User: The target is the cytochrome bc1 complex Rieske iron-sulfur subunit from Micrococcales.

Target sequence: MATQPSRRTLLQVAGTVGAAAATTGALAGCGGSSAAPAQTTSAAGSALKAADIPVGGGKVVGQVVVTQPTAGTFKAFSAVCTHEGCLVSKIESAKITCTCHGSVFDAATGAVVSGPAKGPLAAKTVTVSGDSLTLS

Starting antibody Fv, numbered sequentially along each chain: VH: EVHLVESGGALVKPGGSLKLSCAASGFTFSDYLMSWVRQTPDKRLEWVATILKDGSDKYYPDSVKGQFTISRDNAKNTLYLQMSSLKSEDTAMYYCSIQLSFRKAYWGQGTSVTVSS VL: DVLMTQTPLSLPVSLGDQASISCKSSQSLLNGNGNSMLEWYLQKPGQSPKLLVYKASKRASGVPDRFSGSGSGTDFTLKISRVEAEDLGTYYCFQKLSPPPAFGGGTKLEIK

Predicted starting complex, target first:
Amino acid sequence: MATQPSRRTLLQVAGTVGAAAATTGALAGCGGSSAAPAQTTSAAGSALKAADIPVGGGKVVGQVVVTQPTAGTFKAFSAVCTHEGCLVSKIESAKITCTCHGSVFDAATGAVVSGPAKGPLAAKTVTVSGDSLTLS
Amino acid sequence: EVHLVESGGALVKPGGSLKLSCAASGFTFSDYLMSWVRQTPDKRLEWVATILKDGSDKYYPDSVKGQFTISRDNAKNTLYLQMSSLKSEDTAMYYCSIQLSFRKAYWGQGTSVTVSS
Amino acid sequence: DVLMTQTPLSLPVSLGDQASISCKSSQSLLNGNGNSMLEWYLQKPGQSPKLLVYKASKRASGVPDRFSGSGSGTDFTLKISRVEAEDLGTYYCFQKLSPPPAFGGGTKLEIK
Repeated sequence: MATQPSRRTLLQVAGTVGAAAATTGALAGCGGSSAAPAQTTSAAGSALKAADIPVGGGKVVGQVVVTQPTAGTFKAFSAVCTHEGCLVSKIESAKITCTCHGSVFDAATGAVVSGPAKGPLAAKTVTVSGDSLTLS
Repeated sequence: EVHLVESGGALVKPGGSLKLSCAASGFTFSDYLMSWVRQTPDKRLEWVATILKDGSDKYYPDSVKGQFTISRDNAKNTLYLQMSSLKSEDTAMYYCSIQLSFRKAYWGQGTSVTVSS
Repeated sequence: DVLMTQTPLSLPVSLGDQASISCKSSQSLLNGNGNSMLEWYLQKPGQSPKLLVYKASKRASGVPDRFSGSGSGTDFTLKISRVEAEDLGTYYCFQKLSPPPAFGGGTKLEIK
């Protein structure tokens, strides 16, 4: 067949603590969060490591984008593009890019660099603990 | 009126190369990202490349990464797709496309690429 | 990657019938703003695809109101209230929430 098997994005989305983890990891975020009965209470839930975030780059974790604008400094924003709601897809050269219509955001501040988006990405919280990052 | 006209499709042998063009008119070409989508003989549609408006960023699925290169010439209002190491599974109609907004999307008529040993 | 599954593969209809086409995604297409990032396209014979519906339920410019999209999350439906000859062709759903964007396999609407 001309079509290669689709990659299961679930593993990448579920392996990253996205907006669901930032809003309480048990929240109904994208990526098929379970309504399972009583889960063990956990304040964190992110398996995200600081080494996973390139300096000058970033990583989309569920519906949260985590960036490292300078070494040791981490920022987090909603990955939901403020133009029309696609997820941002690439973080390179200190820019966060949405490929639906080409909006570009600053990786350090979330501010719009290039439209058509008009507003910044909503800020999220990232906490560094040793080698690990926690999104809240 | 938006017009997108693809050209450059041909019959090529496996391992060969081909460069497709898409001539655009009816909108400000340099304001918009552009994409290529292909349709294989079984009528399946696959996104294969996207390029930002200034040409700086390019995106591909894993199936064609390293094989296809999208580019654009904003002075000529032309989008390109350079294809190399072509395989039989790359046989398809290739469309260029633009989305001016969620409400307005346009595709060209397509150009046919056949890769046959 | 998100897998998009359309049913049926072929849908024979008489003109004037209601038609209903299903699309299911392997993961939720709902973004944090509450929009399902699902589109529907129609490809008429000999033509390129044309956008019909965006964000699961919103009609694109110039699309007649006999077309309606519905659904959220993983299950989506396109309905045509009274099929006309110009509606014949192949319908595709398309997800654009999670890269890479992906199409369903298509549903051919044909006279029978």

Reply: All structures here, and all judgments of whether binding strengthens, weakens or holds, are computed rather than measured.

User: What does light-chain L97V do?

Reply: It is predicted to be deleterious. Leu97, in CDR-L3, rests against target Leu87, whereas the valine variant cannot be placed reliably. The shorter side chain may not reach that hydrophobic partner.

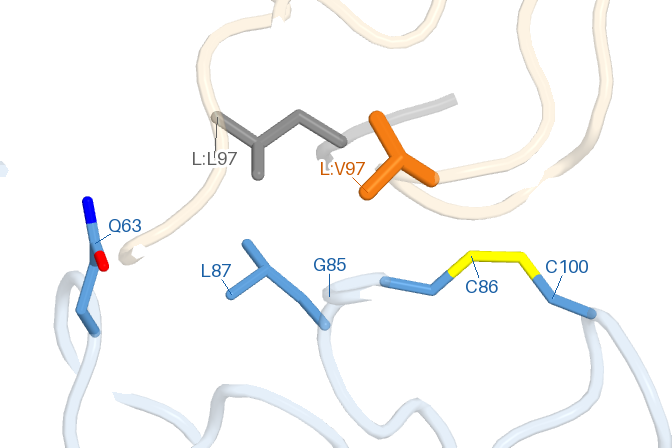
Light-chain L97V near target Cys86 and Leu87, with the old side chain gray, the new one orange and target residues blue. Each close-up shows one of several predicted models, with close polar atoms joined by dashes; the text follows the consensus of the predictions, so the two can differ.

User: And light-chain L97K?

Reply: Predicted affinity falls sharply, again without a trustworthy binding geometry. Lysine has length, but probably brings a poorly compensated charge beside target Leu87.

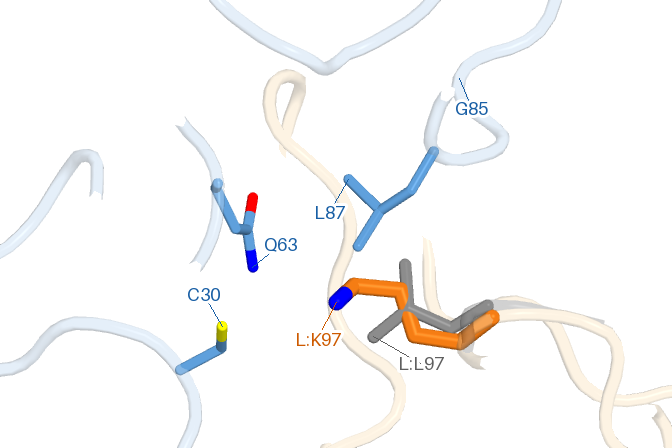
Light-chain L97K, laid onto the earlier pose, near target Gln63 and Leu87.

User: How does light-chain K55R fare?

Reply: It is predicted to be neutral, so the incumbent stays. Lys55, in CDR-L2, forms a salt bridge with target Glu84, which arginine only grazes. The binder shifts, and heavy-chain Phe102 gains a backbone hydrogen bond with Glu84 while leaving target His101. These changes may cancel out.

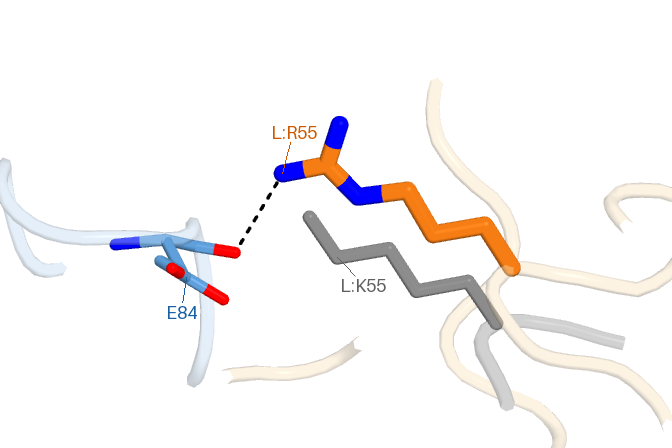
Light-chain K55R beside target Glu84.

User: What about light-chain L30I?

Reply: This variant is less likely to bind, by the model. The backbone of Leu30, in CDR-L1, hydrogen-bonds to target Gln63; with isoleucine, no dependable pose emerges. Branching close to the backbone might disturb the loop's shape.

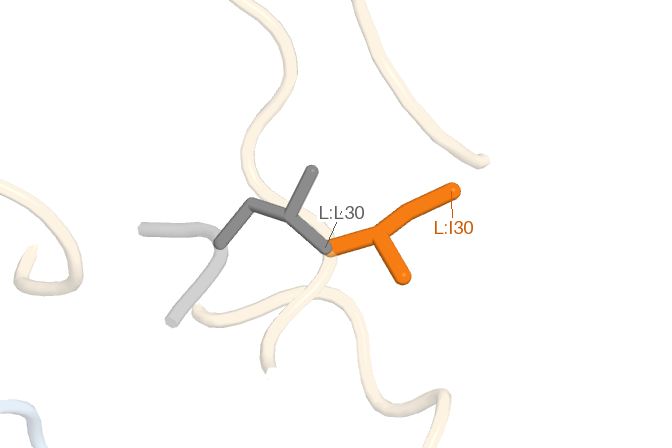
Light-chain L30I, with no target residue close enough to draw.

User: Next door, what happens with light-chain N31R?

Reply: It is predicted to be severely damaging. Asn31 lies against target Val80 and hydrogen-bonds to the backbone of target Gly85. The arginine variant's placement is uncertain, but a long, charged side chain plausibly cannot fit where the compact amide does.

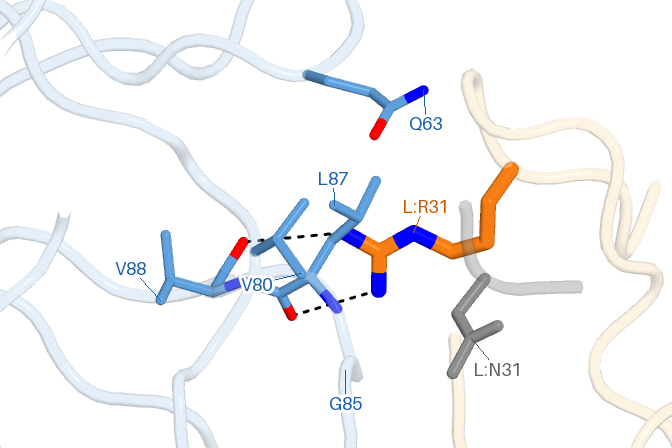
Light-chain N31R near target Val80, Gly85 and Leu87.

User: What does light-chain L97F give?

Reply: The modelled interface improves, making this the incumbent. Phenylalanine keeps leucine's contact with target Leu87, adds target Cys86, and forms a backbone-to-backbone hydrogen bond with Leu87. As the pose adjusts, light-chain Met37 and Lys96 leave Cys86, and light-chain Leu3 meets target Pro5. The broad ring probably covers this nonpolar patch more fully.

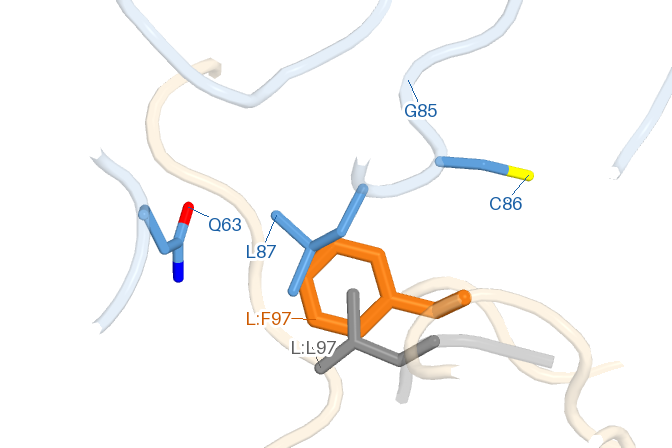
Light-chain L97F beside target Cys86 and Leu87.

User: On that design, what about heavy-chain F102V?

Reply: It is predicted to be tolerated, with no gain, and is not kept. Valine touches target Glu84 just as this CDR-H3 phenylalanine does, though light-chain Asp1 loses contact with target Pro5. The ring appears dispensable here.

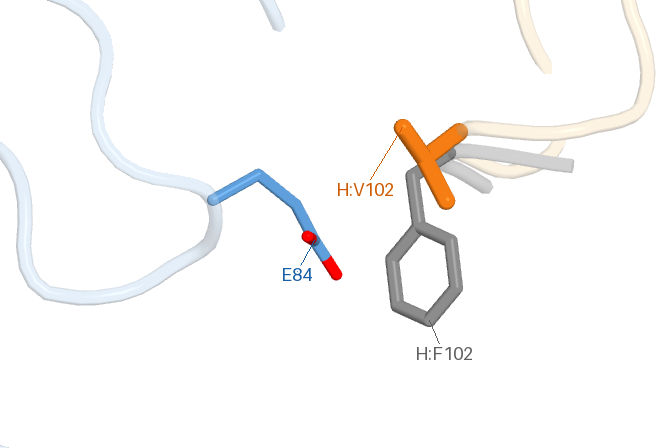
Heavy-chain F102V beside target Glu84.

User: And heavy-chain Q99D?

Reply: Predicted affinity rises, and the mutation joins L97F in the incumbent. Gln99, in CDR-H3, hardly reaches target His101, while aspartate both presses against it and hydrogen-bonds to it. The pose moves, separating light-chain Leu3 from target Pro5. A short carboxylate seems well placed to accept a hydrogen bond from the histidine.

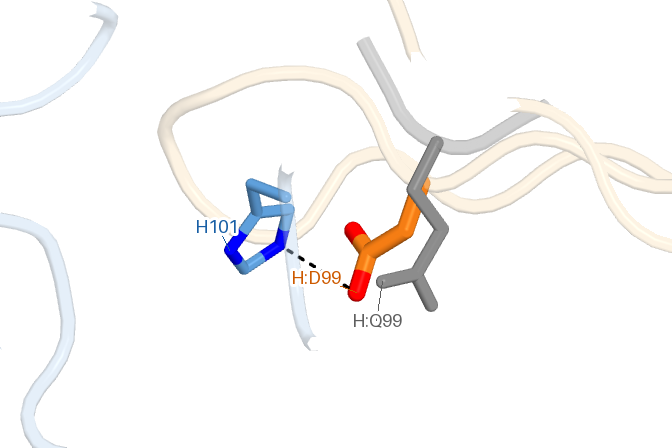
Heavy-chain Q99D beside target His101.

User: What comes of heavy-chain L33E?

Reply: The modelled interface deteriorates badly. Leu33, in CDR-H1, sits against target Thr99 and His101. In a shifted pose, glutamate keeps both, adds target Cys100, and hydrogen-bonds to the backbone of target His101 and Gly102. Burying a charge, especially near heavy-chain Asp99, may cost more than those contacts repay.

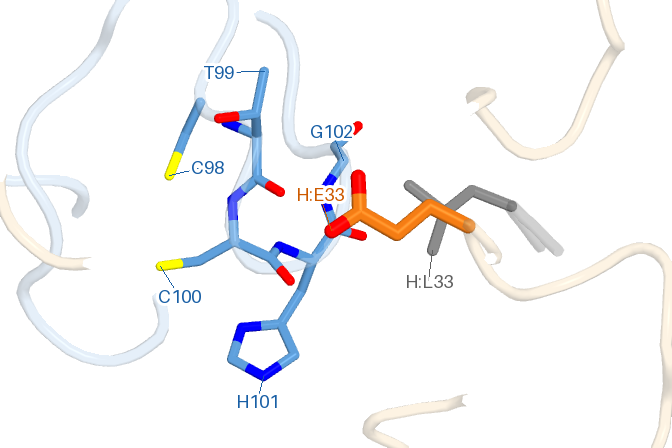
Heavy-chain L33E near target Thr99, Cys100, His101 and Gly102.

User: How about light-chain N31Y?

Reply: The variant is far less likely to bind, by the model. Tyrosine still touches target Val80 but loses asparagine's hydrogen bond to target Gly85. The binder moves, and light-chain Gly32 loses its bond to target Gln63 too. Together with arginine, this suggests that bulky replacements disrupt the loop's hydrogen bonding.

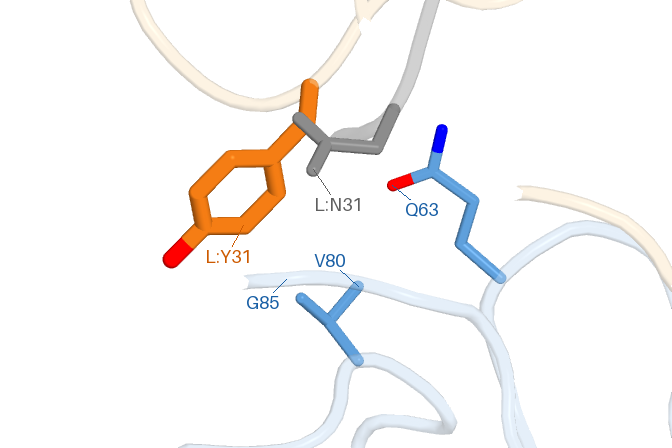
Light-chain N31Y near target Gln63, Val80 and Gly85.

User: What is the effect of light-chain P100N?

Reply: It is predicted to be damaging. Neither residue touches the target consistently. The pose changes, with light-chain Met37 regaining target Cys86 and light-chain Lys55 bonding to the backbone of target Glu84, so contacts do not explain the decline. Proline may help hold CDR-L3 in shape.

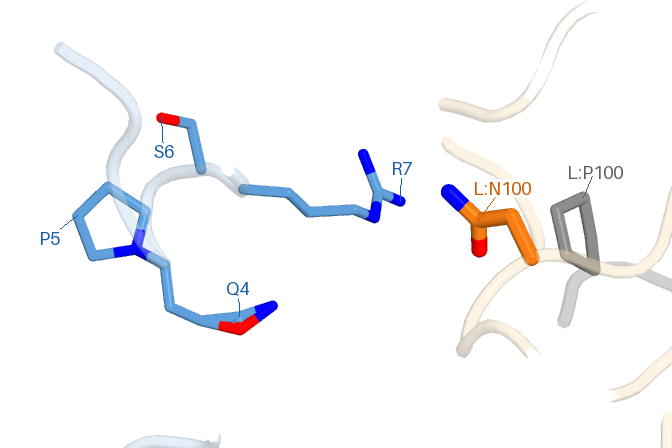
Light-chain P100N with target Gln4, Pro5, Ser6 and Arg7.

User: And light-chain F97M?

Reply: Predicted affinity falls. Methionine preserves both the packing and the backbone hydrogen bond with target Leu87, but trades target Cys86 for Gln63 in an altered pose. Although light-chain Lys96 returns to Cys86, a flexible side chain apparently substitutes poorly for the rigid ring.

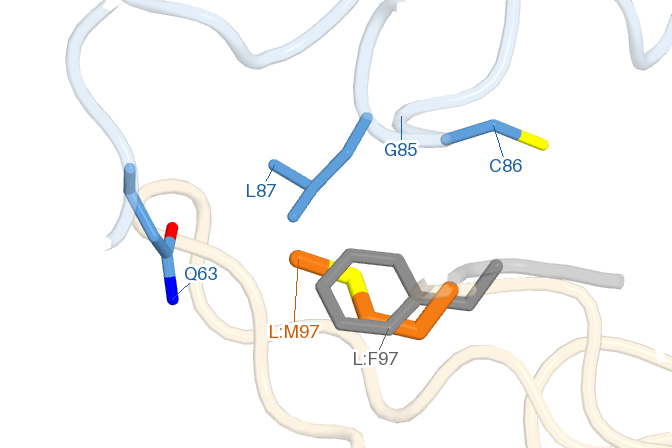
Light-chain F97M near target Gln63, Cys86 and Leu87.

User: What does heavy-chain L52E do?

Reply: The model rates it deleterious. Leu52, in CDR-H2, leans on target Thr97, whereas glutamate only brushes that residue and target Gly102. After a shift, heavy-chain Leu33 reaches Gly102 and heavy-chain Phe102 reaches target Cys86, but these seemingly cannot offset exchanging nonpolar packing for an unpaired charge.

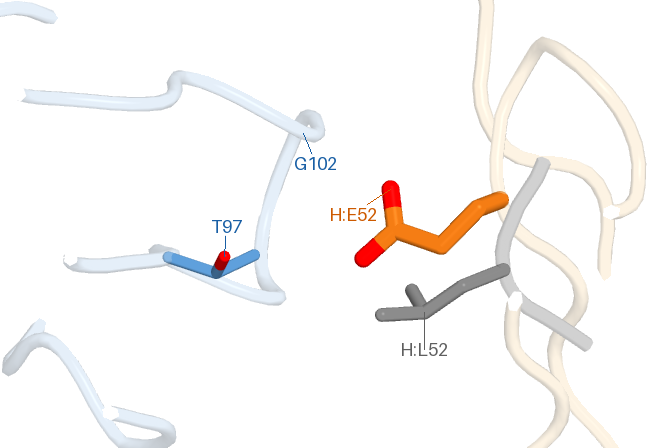
Heavy-chain L52E near target Thr97 and Gly102.

User: What about light-chain G32T?

Reply: It is predicted to be advantageous and becomes the incumbent. Gly32 offers only a backbone hydrogen bond to target Gln63. Threonine retains this as the pose adjusts, and adds side-chain packing against the same residue. It may also stiffen CDR-L1.

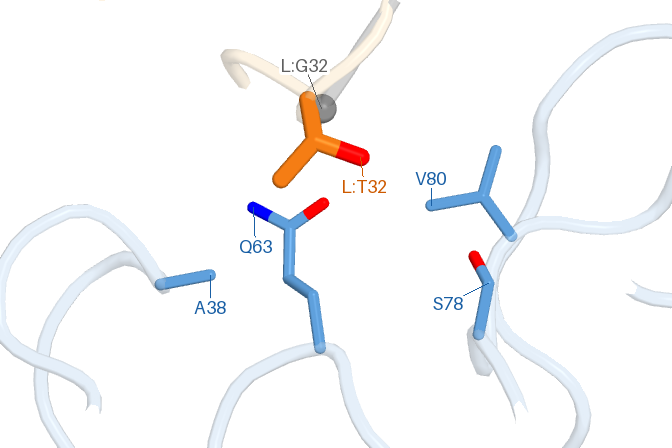
Light-chain G32T, with the old binder laid onto the new pose, near target Gln63, Ser78 and Val80.

User: Which design is best overall?

Reply: The one combining light-chain G32T + L97F with heavy-chain Q99D. It has a confidently modelled interface and is predicted to bind far better than the start.

Its sequence: VH: EVHLVESGGALVKPGGSLKLSCAASGFTFSDYLMSWVRQTPDKRLEWVATILKDGSDKYYPDSVKGQFTISRDNAKNTLYLQMSSLKSEDTAMYYCSIDLSFRKAYWGQGTSVTVSS VL: DVLMTQTPLSLPVSLGDQASISCKSSQSLLNTNGNSMLEWYLQKPGQSPKLLVYKASKRASGVPDRFSGSGSGTDFTLKISRVEAEDLGTYYCFQKFSPPPAFGGGTKLEIK

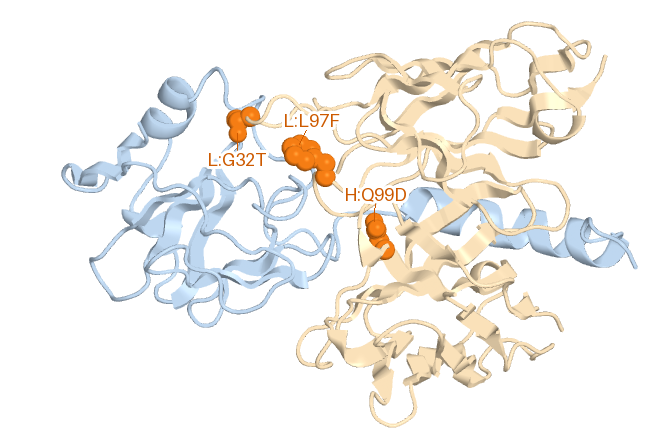
The final complex, with the target pale blue, the binder pale orange and side chains that differ from the start as orange spheres.

User: So what does this target want from a binder?

Reply: The predictions favor an aromatic ring at light-chain 97 against target Cys86 and Leu87, aspartate at heavy-chain 99 for target His101, and threonine at light-chain 32 against target Gln63. They also favor keeping light-chain Leu30, the compact hydrogen-bonding Asn31 and the proline at 100, along with nonpolar leucines at heavy-chain 33 and 52, facing target Thr99 and Thr97.

Heavy-chain Lys53 bonds to target Ser114, heavy-chain Tyr59 lies against target Lys90 and Thr99, and light-chain Met37, Lys96 and Pro99 touch target Gly85, Cys100 and Ser89, respectively, though all are untested. There is latitude for lysine or arginine at light-chain 55, and phenylalanine or valine at heavy-chain 102.

The model disfavors glutamate at either heavy-chain leucine, bulk at light-chain 31, and small, flexible or charged residues at light-chain 97. Extra contacts alone do not ensure better predicted binding.